# Mutations in a minibinder against a Tenacibaculum alpha/beta hydrolase

## The starting design

The starting design was a 71-residue minibinder modelled against an alpha/beta hydrolase from Tenacibaculum, whose sequence here may represent only one domain. All structures and binding outcomes below came from computational prediction, and none was measured experimentally.

Target sequence: MKPKLLIISDLWGFSNSNWISMYQKLLVNSYDIVLYDAPKLAAINATNLTEEEIHKQFVNGGIKKAVDKLVATETEKIDVLAFSIGGTIVWKAALKGLKVKSLLSVSSTRLRKETKKPKTEIQLLFGENDMYKPGKDWFKTLKVNYKVIEKLNHNMYKEQQIANLVCENLNITHHENINIR

Starting binder sequence: QSLKERLEALLWRLEQAPKRVMREYREARAKGDKAEMAALEKEADALMKLFDKTEDAIEEEEEAQKKKKNQ

Predicted starting complex, target first:
Amino acid sequence: MKPKLLIISDLWGFSNSNWISMYQKLLVNSYDIVLYDAPKLAAINATNLTEEEIHKQFVNGGIKKAVDKLVATETEKIDVLAFSIGGTIVWKAALKGLKVKSLLSVSSTRLRKETKKPKTEIQLLFGENDMYKPGKDWFKTLKVNYKVIEKLNHNMYKEQQIANLVCENLNITHHENINIR
Amino acid sequence: QSLKERLEALLWRLEQAPKRVMREYREARAKGDKAEMAALEKEADALMKLFDKTEDAIEEEEEAQKKKKNQ
């Protein structure tokens, strides 16, 4: 029986998102994958909306709705892979009681605004050129594990090389958990 | 133009400024100019802090307007 892995999307969700298949293919043998569409968690109908319009709805209550929905839906301890706004949702949900075993968050937005770190195993991944990447003082204050990948930008998680890196990390963690028994 | 609309216009401009800084950062990196890279990182951090303060002010103005309607 494979452990469950929650994957939480960027603000576009997973509809018509070809890039998510890279992760699913690399993780299918290690995890039972459950996809959470961030706009759906936030009760945002993204049909024919611009990125700005969707972002505005997230900021004006959507994030809170998504956090509350996730906390209410997931009651067992879980591993999470999150992208962009999905990382903020899980971070806030963990602070609000979501039982997170581990969080790997890629290109997360709005973390620069957080002043408290959840008590869970967290690894953050940012491109060097990601304008939403927190400043060096934030990382020092929060003392969270992170990596910065040279030359890459906010959308790096849509690249095969990043999917390979992320999934290799997750597969190593899976093997470690099995060996602990 | 309402206060909220002025804040939203400022927010849009503040969103564009970090994009400019990131473009200049990539140019500095291509030239190997580490001092300029460090200066641009600090500028980007300052601009994002100002963006966040502006966004928070918009949220506060929205809440104040809702309270006036509800009394």

The binder met the target with two helices. On helix 1, Met22, Tyr25 and Arg26 lay along the target loop containing Glu128, Asn129 and Met131, while Arg29 paired with target Glu128 and Glu150. Helix 2 offered acidic side chains to basic ones on the target: Glu41 to Lys136, Asp52 to Arg112, Glu55 to Arg110 and Asp56 to Lys113. Binder Met48 also rested against target Arg112.

Each design was made from, and compared with, the best sequence up to that point, termed the parent sequence.

## Design 1: Arg29His

Binder Arg29 formed salt bridges with target Glu128 and Glu150 and lay against Lys151, despite their like charges. Replacing it with histidine was expected to hurt binding. The variant could not be placed reliably on the target. Histidine is shorter and mostly uncharged at neutral pH, so it probably could not sustain the pairing with the glutamates.

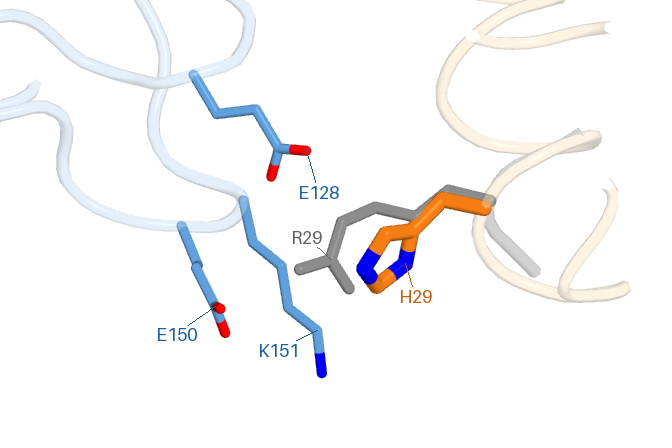
Arg29His overlaid on the parent's pose near target Glu128, Glu150 and Lys151, with the old side chain gray, the new one orange and target residues blue. Each close-up shows one of several predicted models, with close polar atoms joined by dashes; some don't hold up in repeat predictions, and the text doesn't count them.

## Design 2: Tyr25Ser

Serine replaced binder Tyr25, which leaned on target Glu128 and hydrogen-bonded to it. This mutation was expected to hurt, and it left the binding pose uncertain. Serine retains a hydroxyl group, but may hold it too close to the backbone to reach the glutamate.

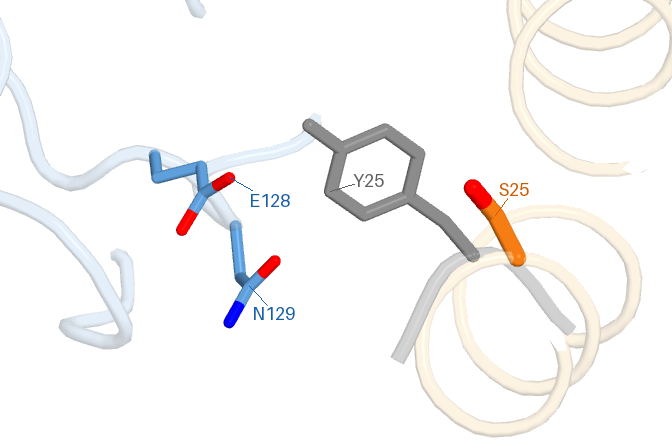
Tyr25Ser with target Glu128 and Asn129.

## Design 3: Arg29Leu

Leucine was substituted for the binder arginine that bridged target Glu128 and Glu150. It was expected to hurt binding greatly, and no dependable pose emerged. With neither charge nor hydrogen-bonding groups, a leucine side chain would probably leave these carboxylates without a partner.

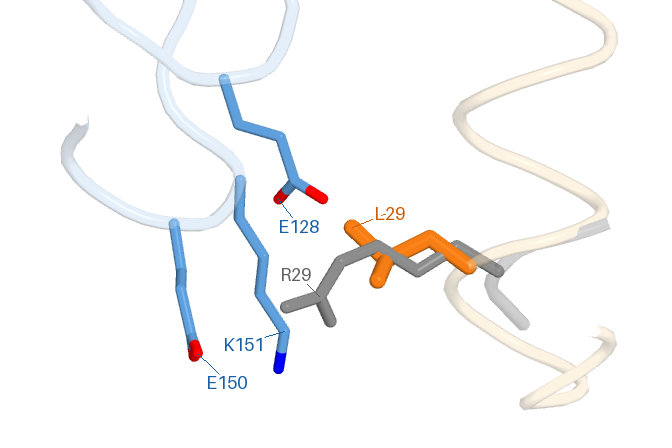
Arg29Leu overlaid on the parent's pose, beside target Glu128, Glu150 and Lys151.

## Design 4: Tyr25Glu

Binder Tyr25, hydrogen-bonded to target Glu128, was changed to glutamate. The change was expected to hurt. The modelled placement was again doubtful, plausibly because a hydrogen-bond donor had given way to a negative charge facing another negative charge.

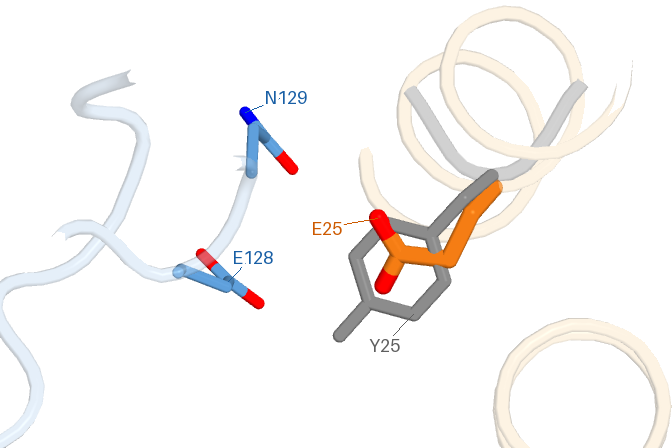
Tyr25Glu overlaid on the parent's pose, near target Glu128 and Asn129.

## Design 5: Lys19Ile

Binder Lys19, which only grazed target Met131, became isoleucine. This was expected to hurt, and the complex had no trustworthy pose. Such a marginal contact did not explain the result. The starting design remained the parent sequence.

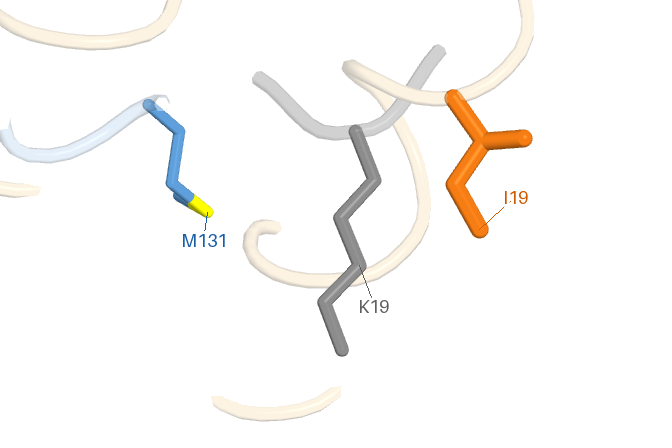
Lys19Ile beside target Met131.

## Design 6: Glu59Leu

On helix 2, binder Glu59 made only glancing contact with target Val59. Its mutation to leucine was expected to help binding substantially. Leu59 settled against target Val59 and Asn60. A nonpolar side chain can cover valine without the cost of stripping water from a carboxylate, which probably accounted for the gain. This design became the parent sequence.

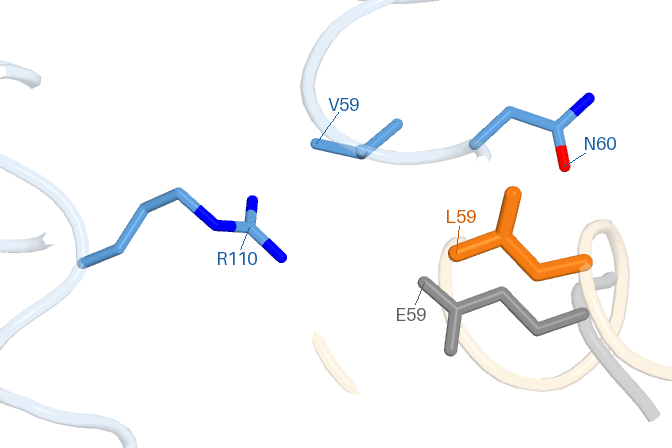
Glu59Leu with target Val59, Asn60 and Arg110.

## Design 7: Asp52Leu

Leucine replaced binder Asp52, which formed a salt bridge with target Arg112 and lay against Lys113. The mutation was expected to hurt severely, and the binder's position became uncertain. The likely cause was the removal of a negative charge from a strongly basic patch, where nonpolar bulk was a poor substitute.

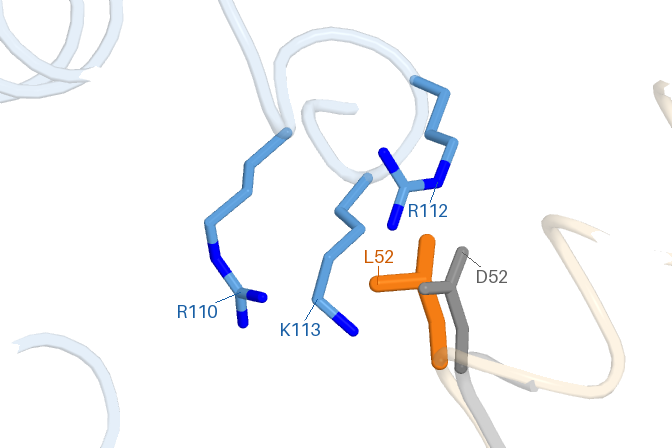
Asp52Leu overlaid on the parent's pose, near target Arg110, Arg112 and Lys113.

## Design 8: Ala44Arg and Lys68Arg

Binder Ala44 and Lys68, neither in sustained contact with the target, were both changed to arginine. Together the mutations were expected to help. Arg44 lay against target Met131 and hydrogen-bonded to the backbone of Asp130 and Lys133, although it approached the positive charge of Lys133. Arg68 still had no lasting contact. The new reach to the target loop was a plausible explanation, but neither mutation was tested alone. Both entered the parent sequence.

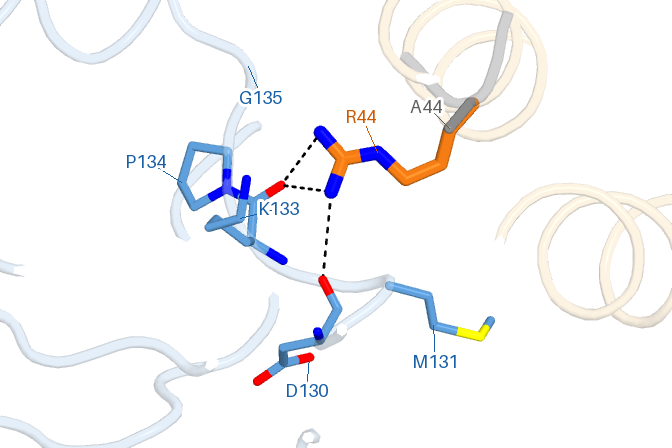
Ala44Arg with target Asp130, Met131, Lys133, Pro134 and Gly135.

## Design 9: Tyr25Asn

Asparagine was placed at binder position 25, where tyrosine still rested on and hydrogen-bonded to target Glu128. It was expected to make little difference, and the parent sequence was kept. Asn25 hydrogen-bonded to target Glu128 and Asn129. Elsewhere, binder Arg29 moved against target Glu150 and away from Lys151, binder Glu41 and Arg44 gained contacts with target Lys133, and binder Glu55 lost its packing on target Val59.

A neutral donor able to reach Glu128 therefore seemed sufficient, even without a ring. Serine and glutamate had been tested in an earlier parent, however, so the comparison was imperfect.

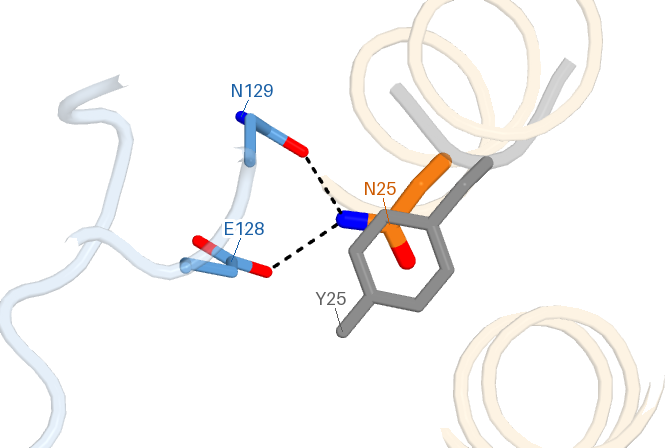
Tyr25Asn with target Glu128 and Asn129.

## Design 10: Arg26Gln

Binder Arg26, which lay against target Asn129, was mutated to glutamine. This was expected neither to help nor to hurt, and was not retained. Gln26 kept the same contact, suggesting that it did not depend on a positive charge.

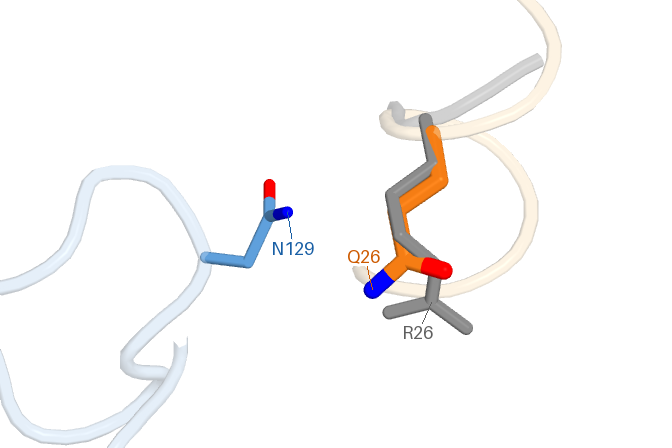
Arg26Gln beside target Asn129.

## Design 11: Arg26Ile and Phe51Tyr

Isoleucine replaced binder Arg26, next to target Asn129, and tyrosine replaced binder Phe51, which brushed target Arg112. The pair was expected to leave binding about the same, so the parent sequence stood. Ile26 still met Asn129, while Tyr51 only skimmed target His55 and Arg112. The added hydroxyl apparently found no firm partner.

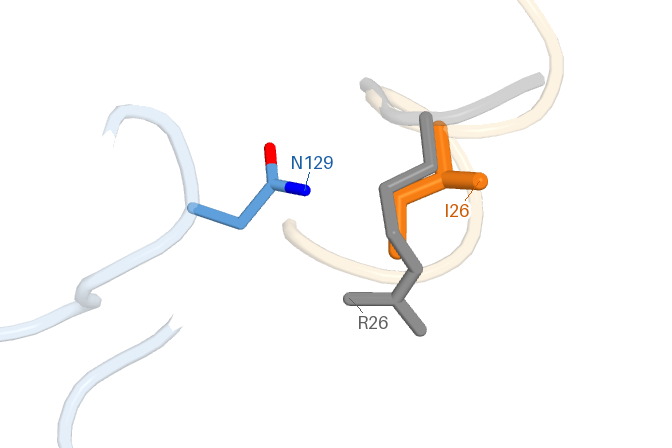
Arg26Ile next to target Asn129.

## Design 12: Arg44Lys

Binder Arg44, which touched target Met131 and bonded to the backbone of Asp130 and Lys133, was exchanged for lysine. This mutation was expected to help and was carried into the parent sequence. Lys44 kept the Met131 contact and the backbone bond to Lys133, whose like charge remained close, but lost the bond to Asp130. Binder Glu41 gained a salt bridge with target Lys133. The slimmer side chain may have allowed this pairing, although it had also appeared in Design 9 without a net benefit.

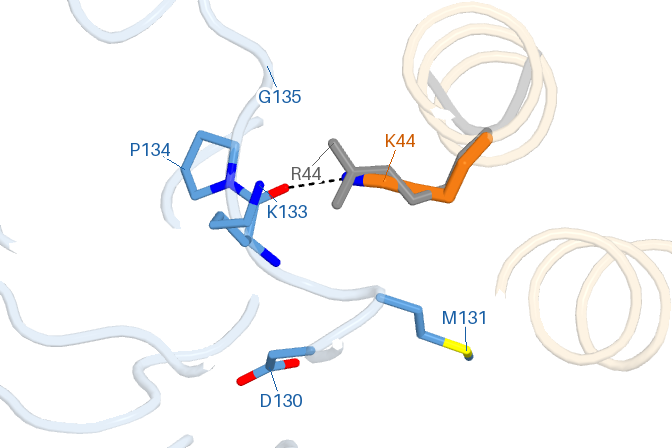
Arg44Lys with target Asp130, Met131, Lys133, Pro134 and Gly135.

## Design 13: Arg26Ile and Phe51Tyr with Lys44

These mutations were repeated in the new parent sequence, where binder Arg26 still met target Asn129 and binder Phe51 grazed target Arg112. No appreciable effect on binding was expected, and neither was kept. Ile26 preserved the Asn129 contact, and Tyr51 again made only faint contact with target His55 and Arg112, so the interface appeared little altered.

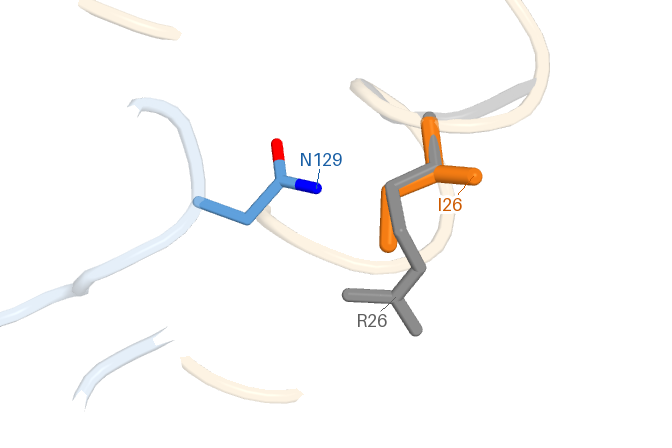
Arg26Ile in the Lys44 background, with target Asn129.

## Design 14: Arg26Ile

Binder Arg26, lying against target Asn129, was changed to isoleucine on its own. Predicted binding was essentially unchanged, and the parent sequence was retained. Ile26 occupied the same place on Asn129. Since charged, polar and nonpolar residues all fared similarly here, the position seemed to provide simple surface contact.

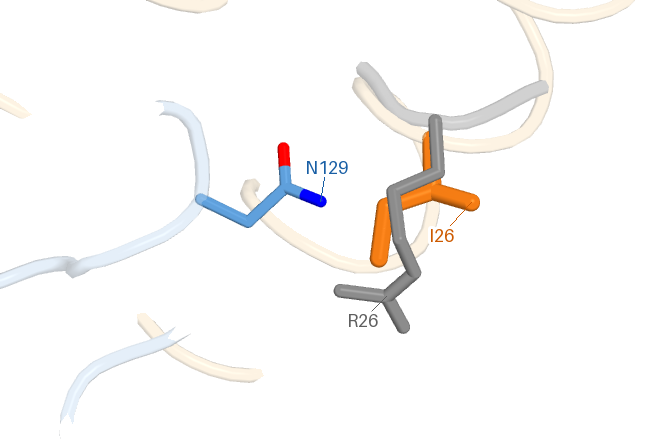
The single mutation Arg26Ile with target Asn129.

## Design 15: Arg29Lys

Lysine replaced binder Arg29, which paired with target Glu128 and Glu150 and sat close to Lys151. The effect was expected to be neutral, leaving the parent sequence in place. Lys29 kept the salt bridges, lay against the glutamates and no longer approached Lys151. Together with the histidine and leucine results from the earlier parent, this suggested that a long, positively charged side chain mattered more than arginine itself.

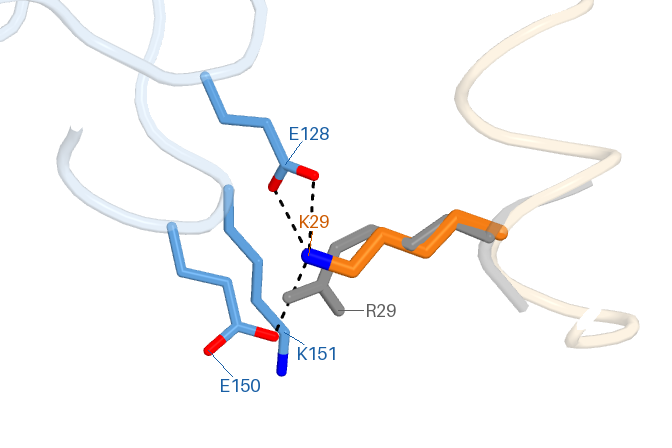
Arg29Lys with target Glu128, Glu150 and Lys151.

## The final design

The best sequence was Design 12, which differed from the start by Ala44Lys, Glu59Leu and Lys68Arg. It was predicted to bind far better than the starting design, with a confidently modelled interface.

Final binder sequence: QSLKERLEALLWRLEQAPKRVMREYREARAKGDKAEMAALEKEKDALMKLFDKTEDAILEEEEAQKKRKNQ

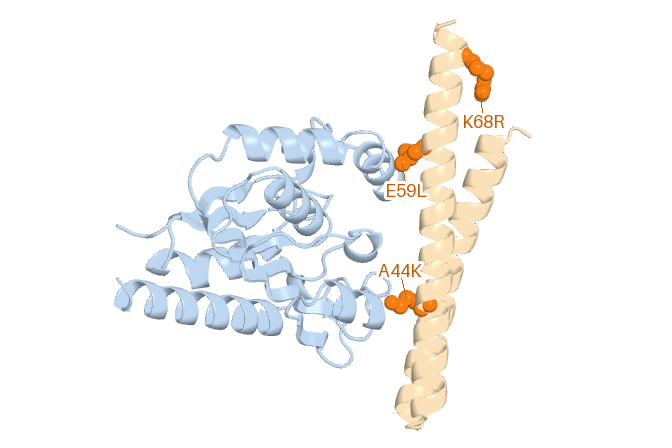
The whole final complex, with the target pale blue, the binder pale orange and side chains that differ from the start as orange spheres.

## What the predictions favored against this target

The predictions favored matching charge at the target's charged patches. Target Glu128 and Glu150 called for arginine or lysine at binder position 29, and for a neutral donor with enough reach, tyrosine or asparagine, at position 25. The basic patch of target Arg110, Arg112 and Lys113 was met by binder Asp52, Glu55 and Asp56, of which only Asp52 was probed.

Leucine at binder position 59, covering target Val59 and Asn60, gave the largest predicted gain. At position 44, lysine was preferred over arginine for lying along target Met131 and bonding to the loop backbone. Binder Pro18, Lys19 and Met22 also contacted target Met131, and binder Met48 packed against target Arg112 and Tyr132. Position 26 tolerated varied chemistry, and tyrosine at 51 brought no evident benefit alongside Ile26.

The predictions disfavored leucine in place of the salt-bridging residues at binder positions 29 and 52, histidine at 29, serine or glutamate at 25 and, for unclear reasons, isoleucine at 19.